# Minibinder mutations against UPF0102 protein CVU05_05575

The target was UPF0102 protein CVU05_05575, from Bacteroidota.

Target sequence: MNRNKITGDNGENMAIDYLKNKGYEIRFSNWRTGHLEVDIIAEKDGILCFIEVKTRHSDDGIYEEDVLSDQKKERLIEAAEIFIDEKNIKNEIRFDLIFIILQNRIQKIRHIEDAFTHDIL

Starting binder sequence: PDVIRITLVIDEDFRDADATAEIDGDTVIVTLTKGNDLLIIPLESGDNVIFTFKDILSKIPSGIDFNDYDVDADLVGRRLTITLRRKPPQ

A model of the two together, with the target as the first chain:
Amino acid sequence: MNRNKITGDNGENMAIDYLKNKGYEIRFSNWRTGHLEVDIIAEKDGILCFIEVKTRHSDDGIYEEDVLSDQKKERLIEAAEIFIDEKNIKNEIRFDLIFIILQNRIQKIRHIEDAFTHDIL
Amino acid sequence: PDVIRITLVIDEDFRDADATAEIDGDTVIVTLTKGNDLLIIPLESGDNVIFTFKDILSKIPSGIDFNDYDVDADLVGRRLTITLRRKPPQ
């Protein structure tokens, strides 16, 4: 890995660098519609991913939960539906979660593909 | 020194992960990859390395120009060994 490829001064930028290194095309970051926000919208292999990034600065022995709340899931689904309608998207859709853990200069990234199910399309 | 060895005990989550190391300027960058999980550990000359996922204390000699070295990483179980070997003069 090259230092210039991960410039992350925050978790979202680190997630973007990670996704690019994995072959994703970043379509949008911090996309907003009304009260809704999607952290990252990215595409790989014809699949359009709506991605939530969670950044933590300590590992307090909490959670292997990695599951979004039902309210957050509903908001992401609603945001995706609006995006799909606005952009006339025909792609397969996926919702992902990326954890970024930053402690003592160490960077840990966990990417959970298909973090929850949805009924879109 | 001709050979520098740095030993770390890593998180259980990264047991038997793919381990690589590279030198980038003044830093040895250690990367562990297991599936969709990534761990990046920067090591600098003179560092005391403290892993807060649970404690390994490691000391790296000070005054080392890592560009004089080739680097290798070897992970067996949770035991990660970084070996720096001085390059030939030419």

All structures and binding effects described here were inferred by computation, not observed in experiments.

## 1. D47L

D47L was predicted to destabilize the complex, so the starting design remained the baseline. In a binder loop, Asp47 had formed a salt bridge with target Arg105, whereas leucine found no lasting partner. Removing that charge pair was the likely cost, although binder Leu38 also lost contact with target Tyr18.

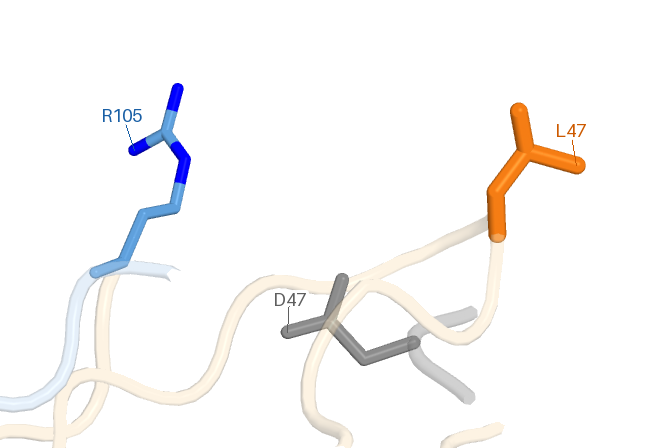
D47L near target Arg105, with the old side chain gray, the new one orange and target residues blue. Each close-up shows one of several predicted models, with close polar atoms joined by dashes; the description keeps to bonds found in a majority of the models.

## 2. E22F + N36Q + D37Y + L38F

E22F + N36Q + D37Y + L38F was far inferior by the score and was dropped. Binder Glu22 had made no regular contact, but Asn36 had hydrogen-bonded to target His111 and Tyr18, Asp37 had paired with target Arg110, and Leu38 had rested on target Tyr18 and Ile109. The mutant could not be placed reliably, and no single mutation could be blamed.

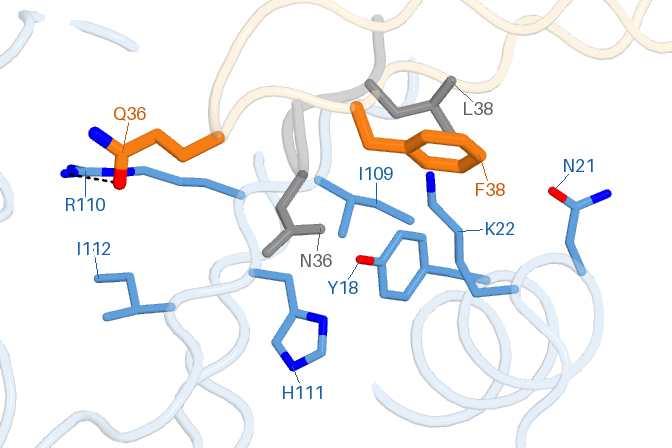
L38F and N36Q near target Tyr18, Ile109 and His111.

## 3. T33D

T33D was predicted to stabilize the complex and became the baseline. Thr33, on the binder's third strand, had lacked a partner, while aspartate formed a salt bridge with Lys22 on a target helix. This charge pair apparently outweighed the loss of the contacts that binder Asn36 and Leu38 had made with target Tyr18.

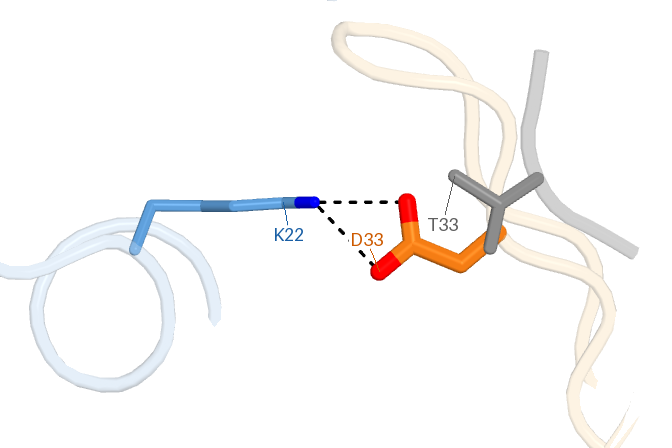
T33D beside target Lys22.

## 4. L38M

L38M left the score essentially unchanged and was not adopted. On the binder's fourth strand, Leu38 had packed against target Ile6 and Ile109. The longer, flexible methionine exchanged Ile6 for Tyr18, keeping both the packing and the backbone hydrogen bond with Ile109. Binder Asp13 also gained a salt bridge to target Lys108. Either hydrophobic side chain seemed to suit position 38.

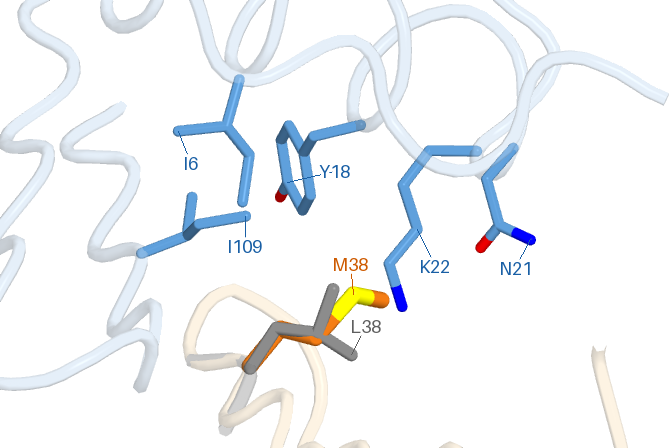
L38M among target Ile6, Tyr18 and Ile109.

## 5. D18Q + L38F + L39F + F53Y

D18Q + L38F + L39F + F53Y was predicted to destabilize the complex severely and was discarded. Binder Asp18 and Phe53 had no persistent contacts in the baseline, but Leu38 had packed against target Ile6 and Ile109, and Leu39 against target Ile106 and Lys108. No dependable binding arrangement emerged. Two bulky rings may have crowded the interface strand, though neither was tested alone.

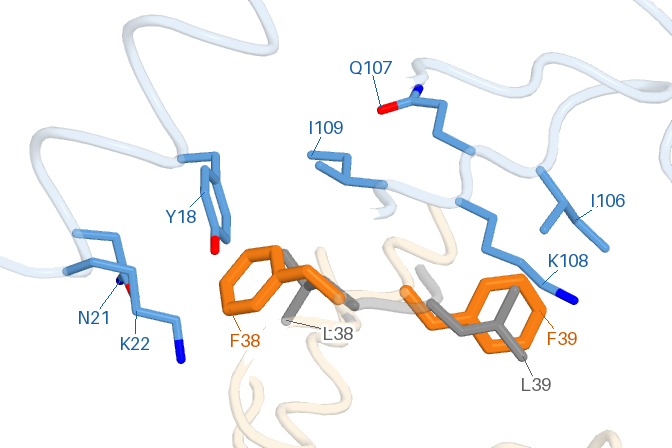
L38F and L39F near target Tyr18, Ile106, Lys108 and Ile109.

## 6. I50Q

I50Q proved superior by the score and joined T33D in the baseline. Ile50, in the binder's helix, had only grazed target Ile106, and glutamine made no sustained contact. A polar side chain may suit an exposed helical position, but the contacts did not explain the gain.

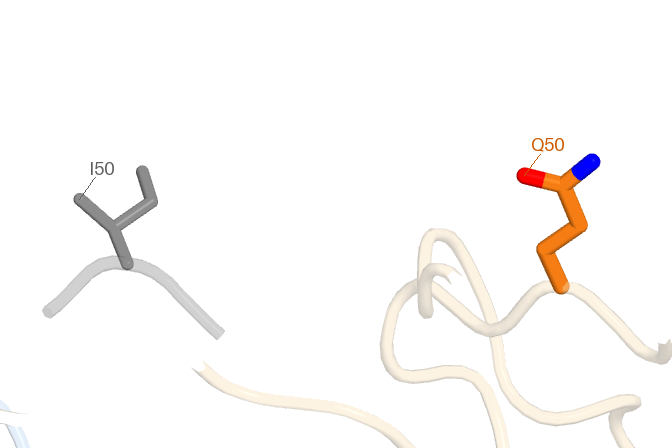
I50Q, with the old binder laid onto the new pose and no target residue close enough to draw.

## 7. L38M + P42L + S45P + N67D

L38M + P42L + S45P + N67D was predicted to stabilize the complex, and all four mutations entered the baseline. Binder Met38 added packing against target Tyr18 while retaining Ile109. Binder Pro42 had leaned on target Arg105, whereas Leu42 formed a backbone hydrogen bond with it. Loop positions 45 and 67 had no stable target contacts before or after. Elsewhere, binder Glu44 gained packing against Arg105, and Leu39 lost target Ile106.

Leucine has the backbone NH that proline lacks, so it may have extended the pairing between binder and target strands. That remained an inference, since only L38M had been tried alone, with no clear effect.

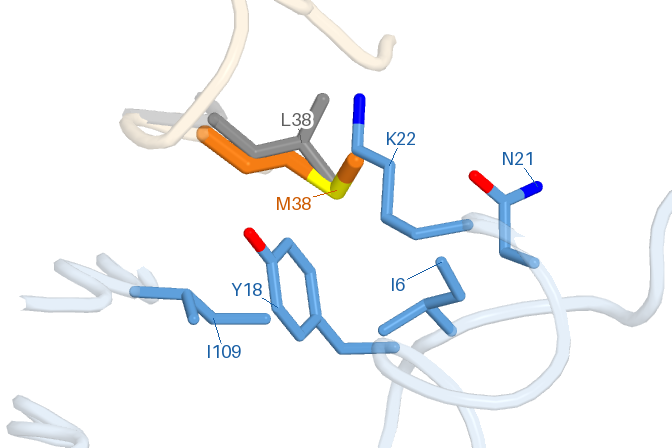
L38M near target Ile6, Tyr18 and Ile109.

## 8. L57P

With L57P the score was about level, and the baseline stood. Neither leucine nor proline engaged the target from this binder loop, which seemed to tolerate the more constrained backbone.

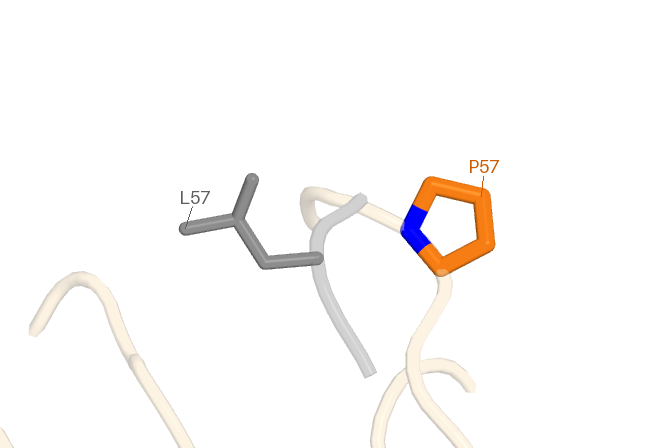
L57P, with the old binder laid onto the new pose and no target residue within drawing range.

## 9. M38T

M38T was predicted to destabilize the complex greatly, so methionine stayed. Threonine kept the backbone hydrogen bond and packing with target Ile109 but lost target Tyr18, while binder Leu39 regained target Ile106. Losing Tyr18 was probably not the whole cause, because leucine had served equally well without that contact. More likely, the small, polar threonine covered this hydrophobic patch less fully than either leucine or methionine.

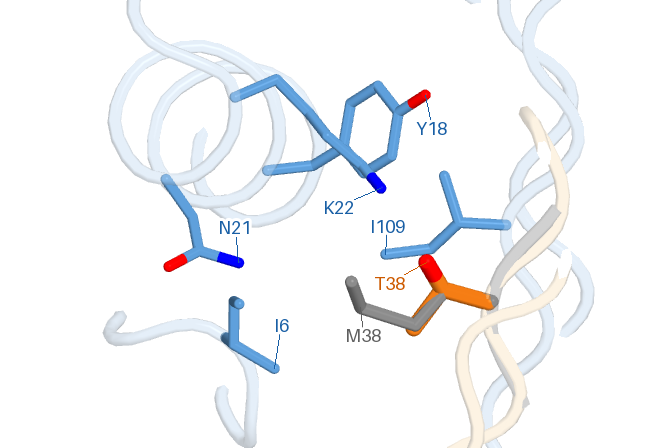
M38T facing target Tyr18 and Ile109.

## 10. I6L

I6L made no appreciable difference to the score and was left out. This position on the binder's first strand had no regular target contact with either of these similar side chains.

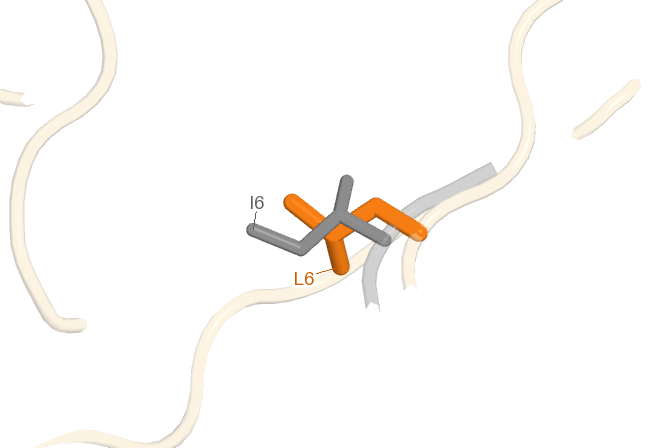
Binder mutation I6L, with no target residue near enough to draw.

## 11. I40V

By the score, I40V was inferior, and the baseline kept isoleucine. Both residues, on the binder's fourth strand, packed against target Ile6 and formed a backbone hydrogen bond with target Gln107. With the partners unchanged, a plausible explanation was that valine, one carbon smaller, filled the hydrophobic space less snugly.

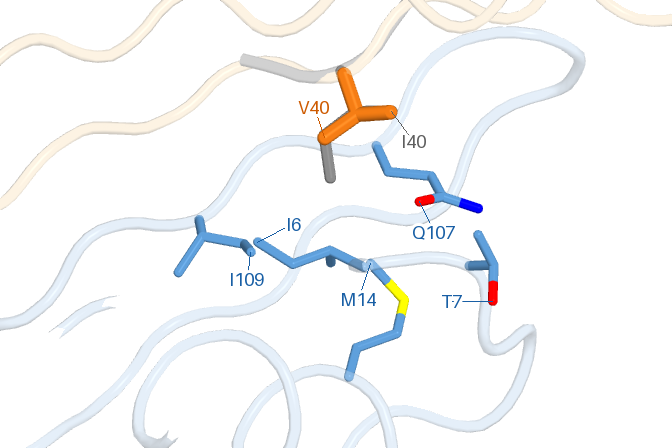
I40V near target Ile6, Met14, Gln107 and Ile109.

## 12. I56K

I56K was predicted to leave the stability of the complex about the same and was not retained. Neither the hydrophobic isoleucine nor the charged lysine found a target partner from this binder loop.

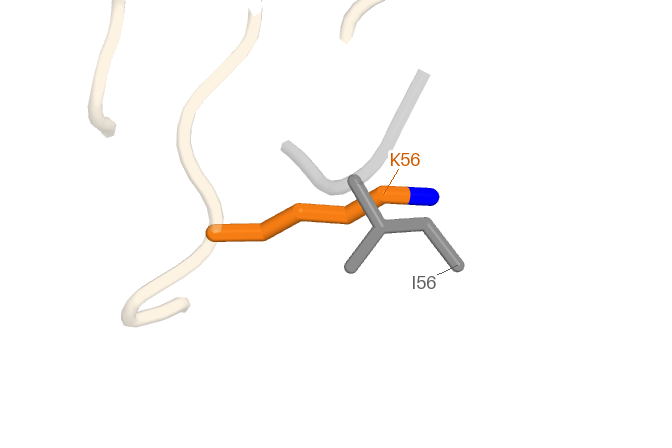
I56K, with the old binder laid onto the new pose and no target residue close enough to show.

## 13. T20N + M38E + I40Q + E44F

T20N + M38E + I40Q + E44F was far inferior by the score and was set aside. The binder shifted on the target, and its position 20 remained without a partner. Binder Glu38 kept methionine's contacts but brought a charge against target Tyr18 and Ile109. Gln40 held the backbone bond to target Gln107 but lost target Ile6, and Phe44 only brushed target Arg105, where glutamate had packed and formed a salt bridge. Poorer hydrophobic packing and the missing charge pair could both have contributed.

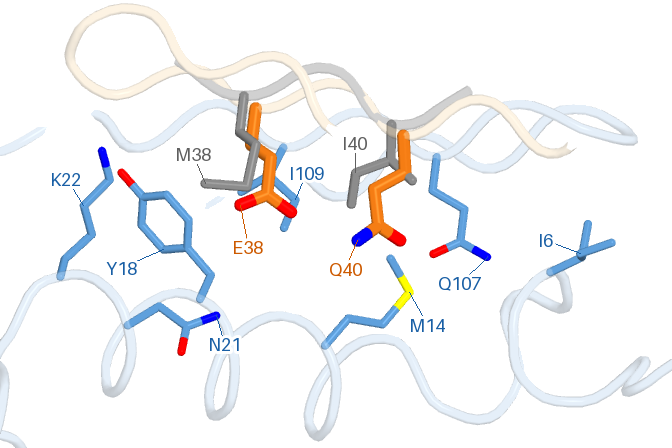
M38E and I40Q near target Ile6, Tyr18, Gln107 and Ile109.

## 14. L39K + I40D + I41D + E44D

L39K + I40D + I41D + E44D was predicted to destabilize the complex sharply and was not carried forward. Binder Leu39 had packed against target Lys108 and Ile40 against target Ile6, while Ile41 had lightly touched target Arg105 and Glu44 had paired with it. The mutant had no trustworthy position on the target. Replacing three consecutive hydrophobic strand residues with charges may have disrupted the interface or the strand itself, but the individual effects could not be separated.

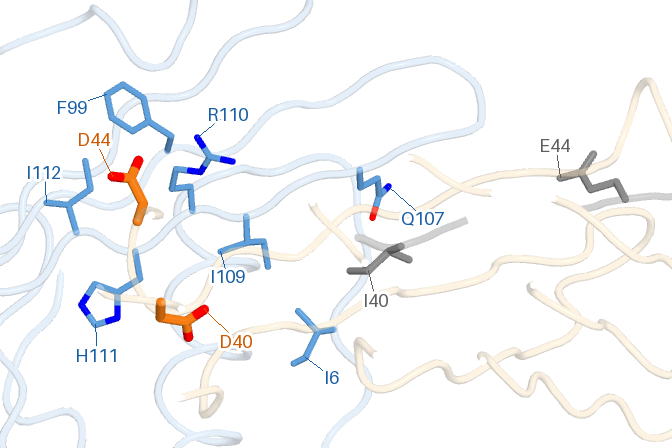
I40D and E44D, with the mutant laid onto the earlier design's pose and target Ile6, Gln107 and Ile109 among the residues drawn.

## 15. D74V

For D74V the score was roughly unchanged, as was the baseline. Neither residue engaged the target from the binder's fifth strand. Binder Ile29 picked up packing against target Thr7, without evident benefit.

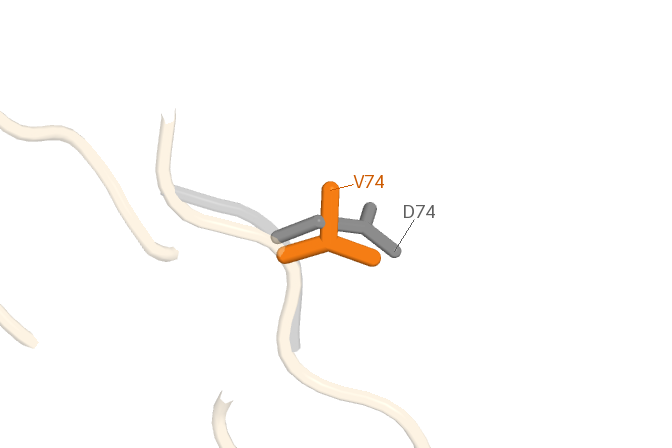
D74V, with no target residue near enough to show.

## 16. I10V

I10V was neutral by the score and was not kept. This binder loop position had no lasting target contact with either side chain. Binder Ile29 again packed against target Thr7.

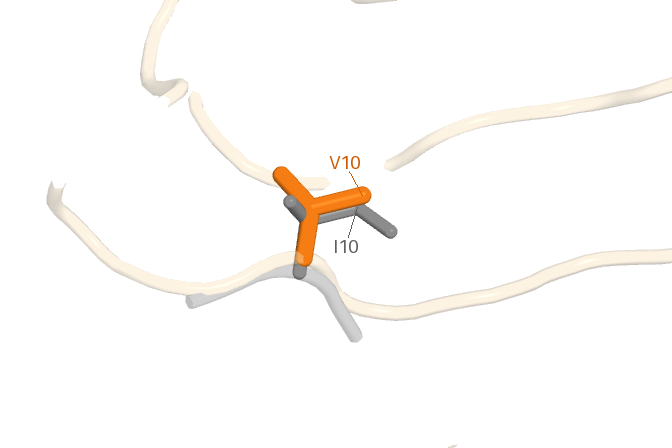
I10V, with no target residue within drawing range.

## 17. D13E

D13E was predicted neither to stabilize nor to destabilize the complex, so aspartate remained. In a binder loop, Asp13 had formed a salt bridge with target Arg110, and the longer glutamate paired with target Lys108 instead. One charge pair apparently substituted for the other.

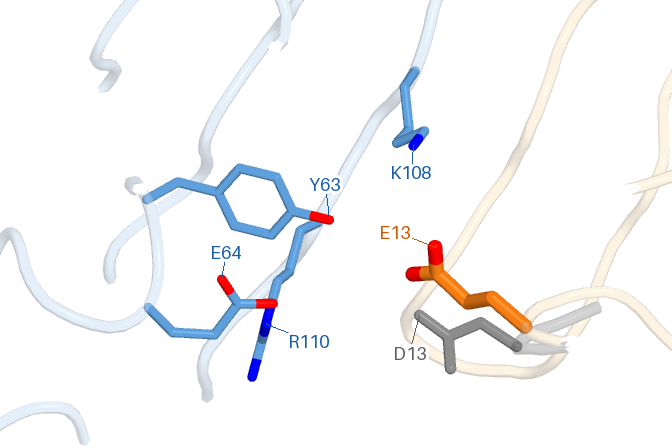
D13E near target Lys108 and Arg110.

## Final design and what the target favored

The best design carried T33D + L38M + P42L + S45P + I50Q + N67D. It was far superior to the start by the score, and its interface was predicted with confidence.

Final binder sequence: PDVIRITLVIDEDFRDADATAEIDGDTVIVTLDKGNDMLIILLEPGDNVQFTFKDILSKIPSGIDFDDYDVDADLVGRRLTITLRRKPPQ

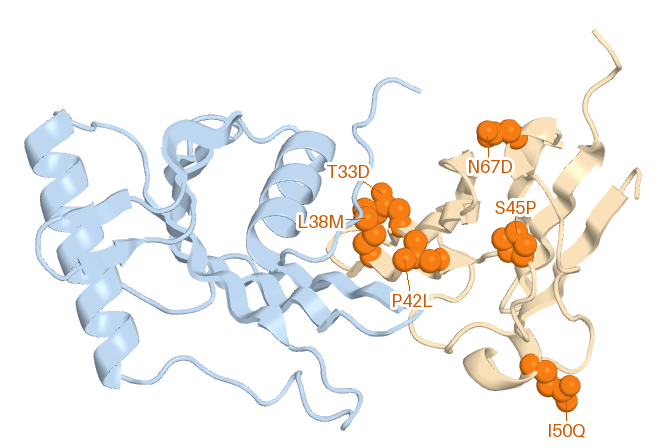
The final complex, with the target pale blue, the binder pale orange and side chains that differ from the start as orange spheres.

The predictions favored a binder strand paired along the target's backbone, with binder residues 36, 38, 40 and 42 hydrogen-bonded to target His111, Ile109, Gln107 and Arg105, respectively. Hydrophobic side chains of sufficient size completed this core: methionine or leucine at 38 against target Ile109, and isoleucine at 40 against target Ile6. Binder Leu39 lay against target Lys108. Leucine at 42 and glutamine at 50 belonged to favored mutants, though the first was never isolated and the second made no steady contact.

Around the core, the predictions favored acidic binder residues facing the target's positive charges: Asp33 for Lys22, Asp47 and probably Glu44 for Arg105, and either acid at 13 for Arg110 or Lys108. They argued against shrinking the side chains at 38 or 40 and against removing the charge at 47. Bulky aromatic, polar or charged replacements along the interface strand also looked best avoided, although most of that evidence came from combined mutations.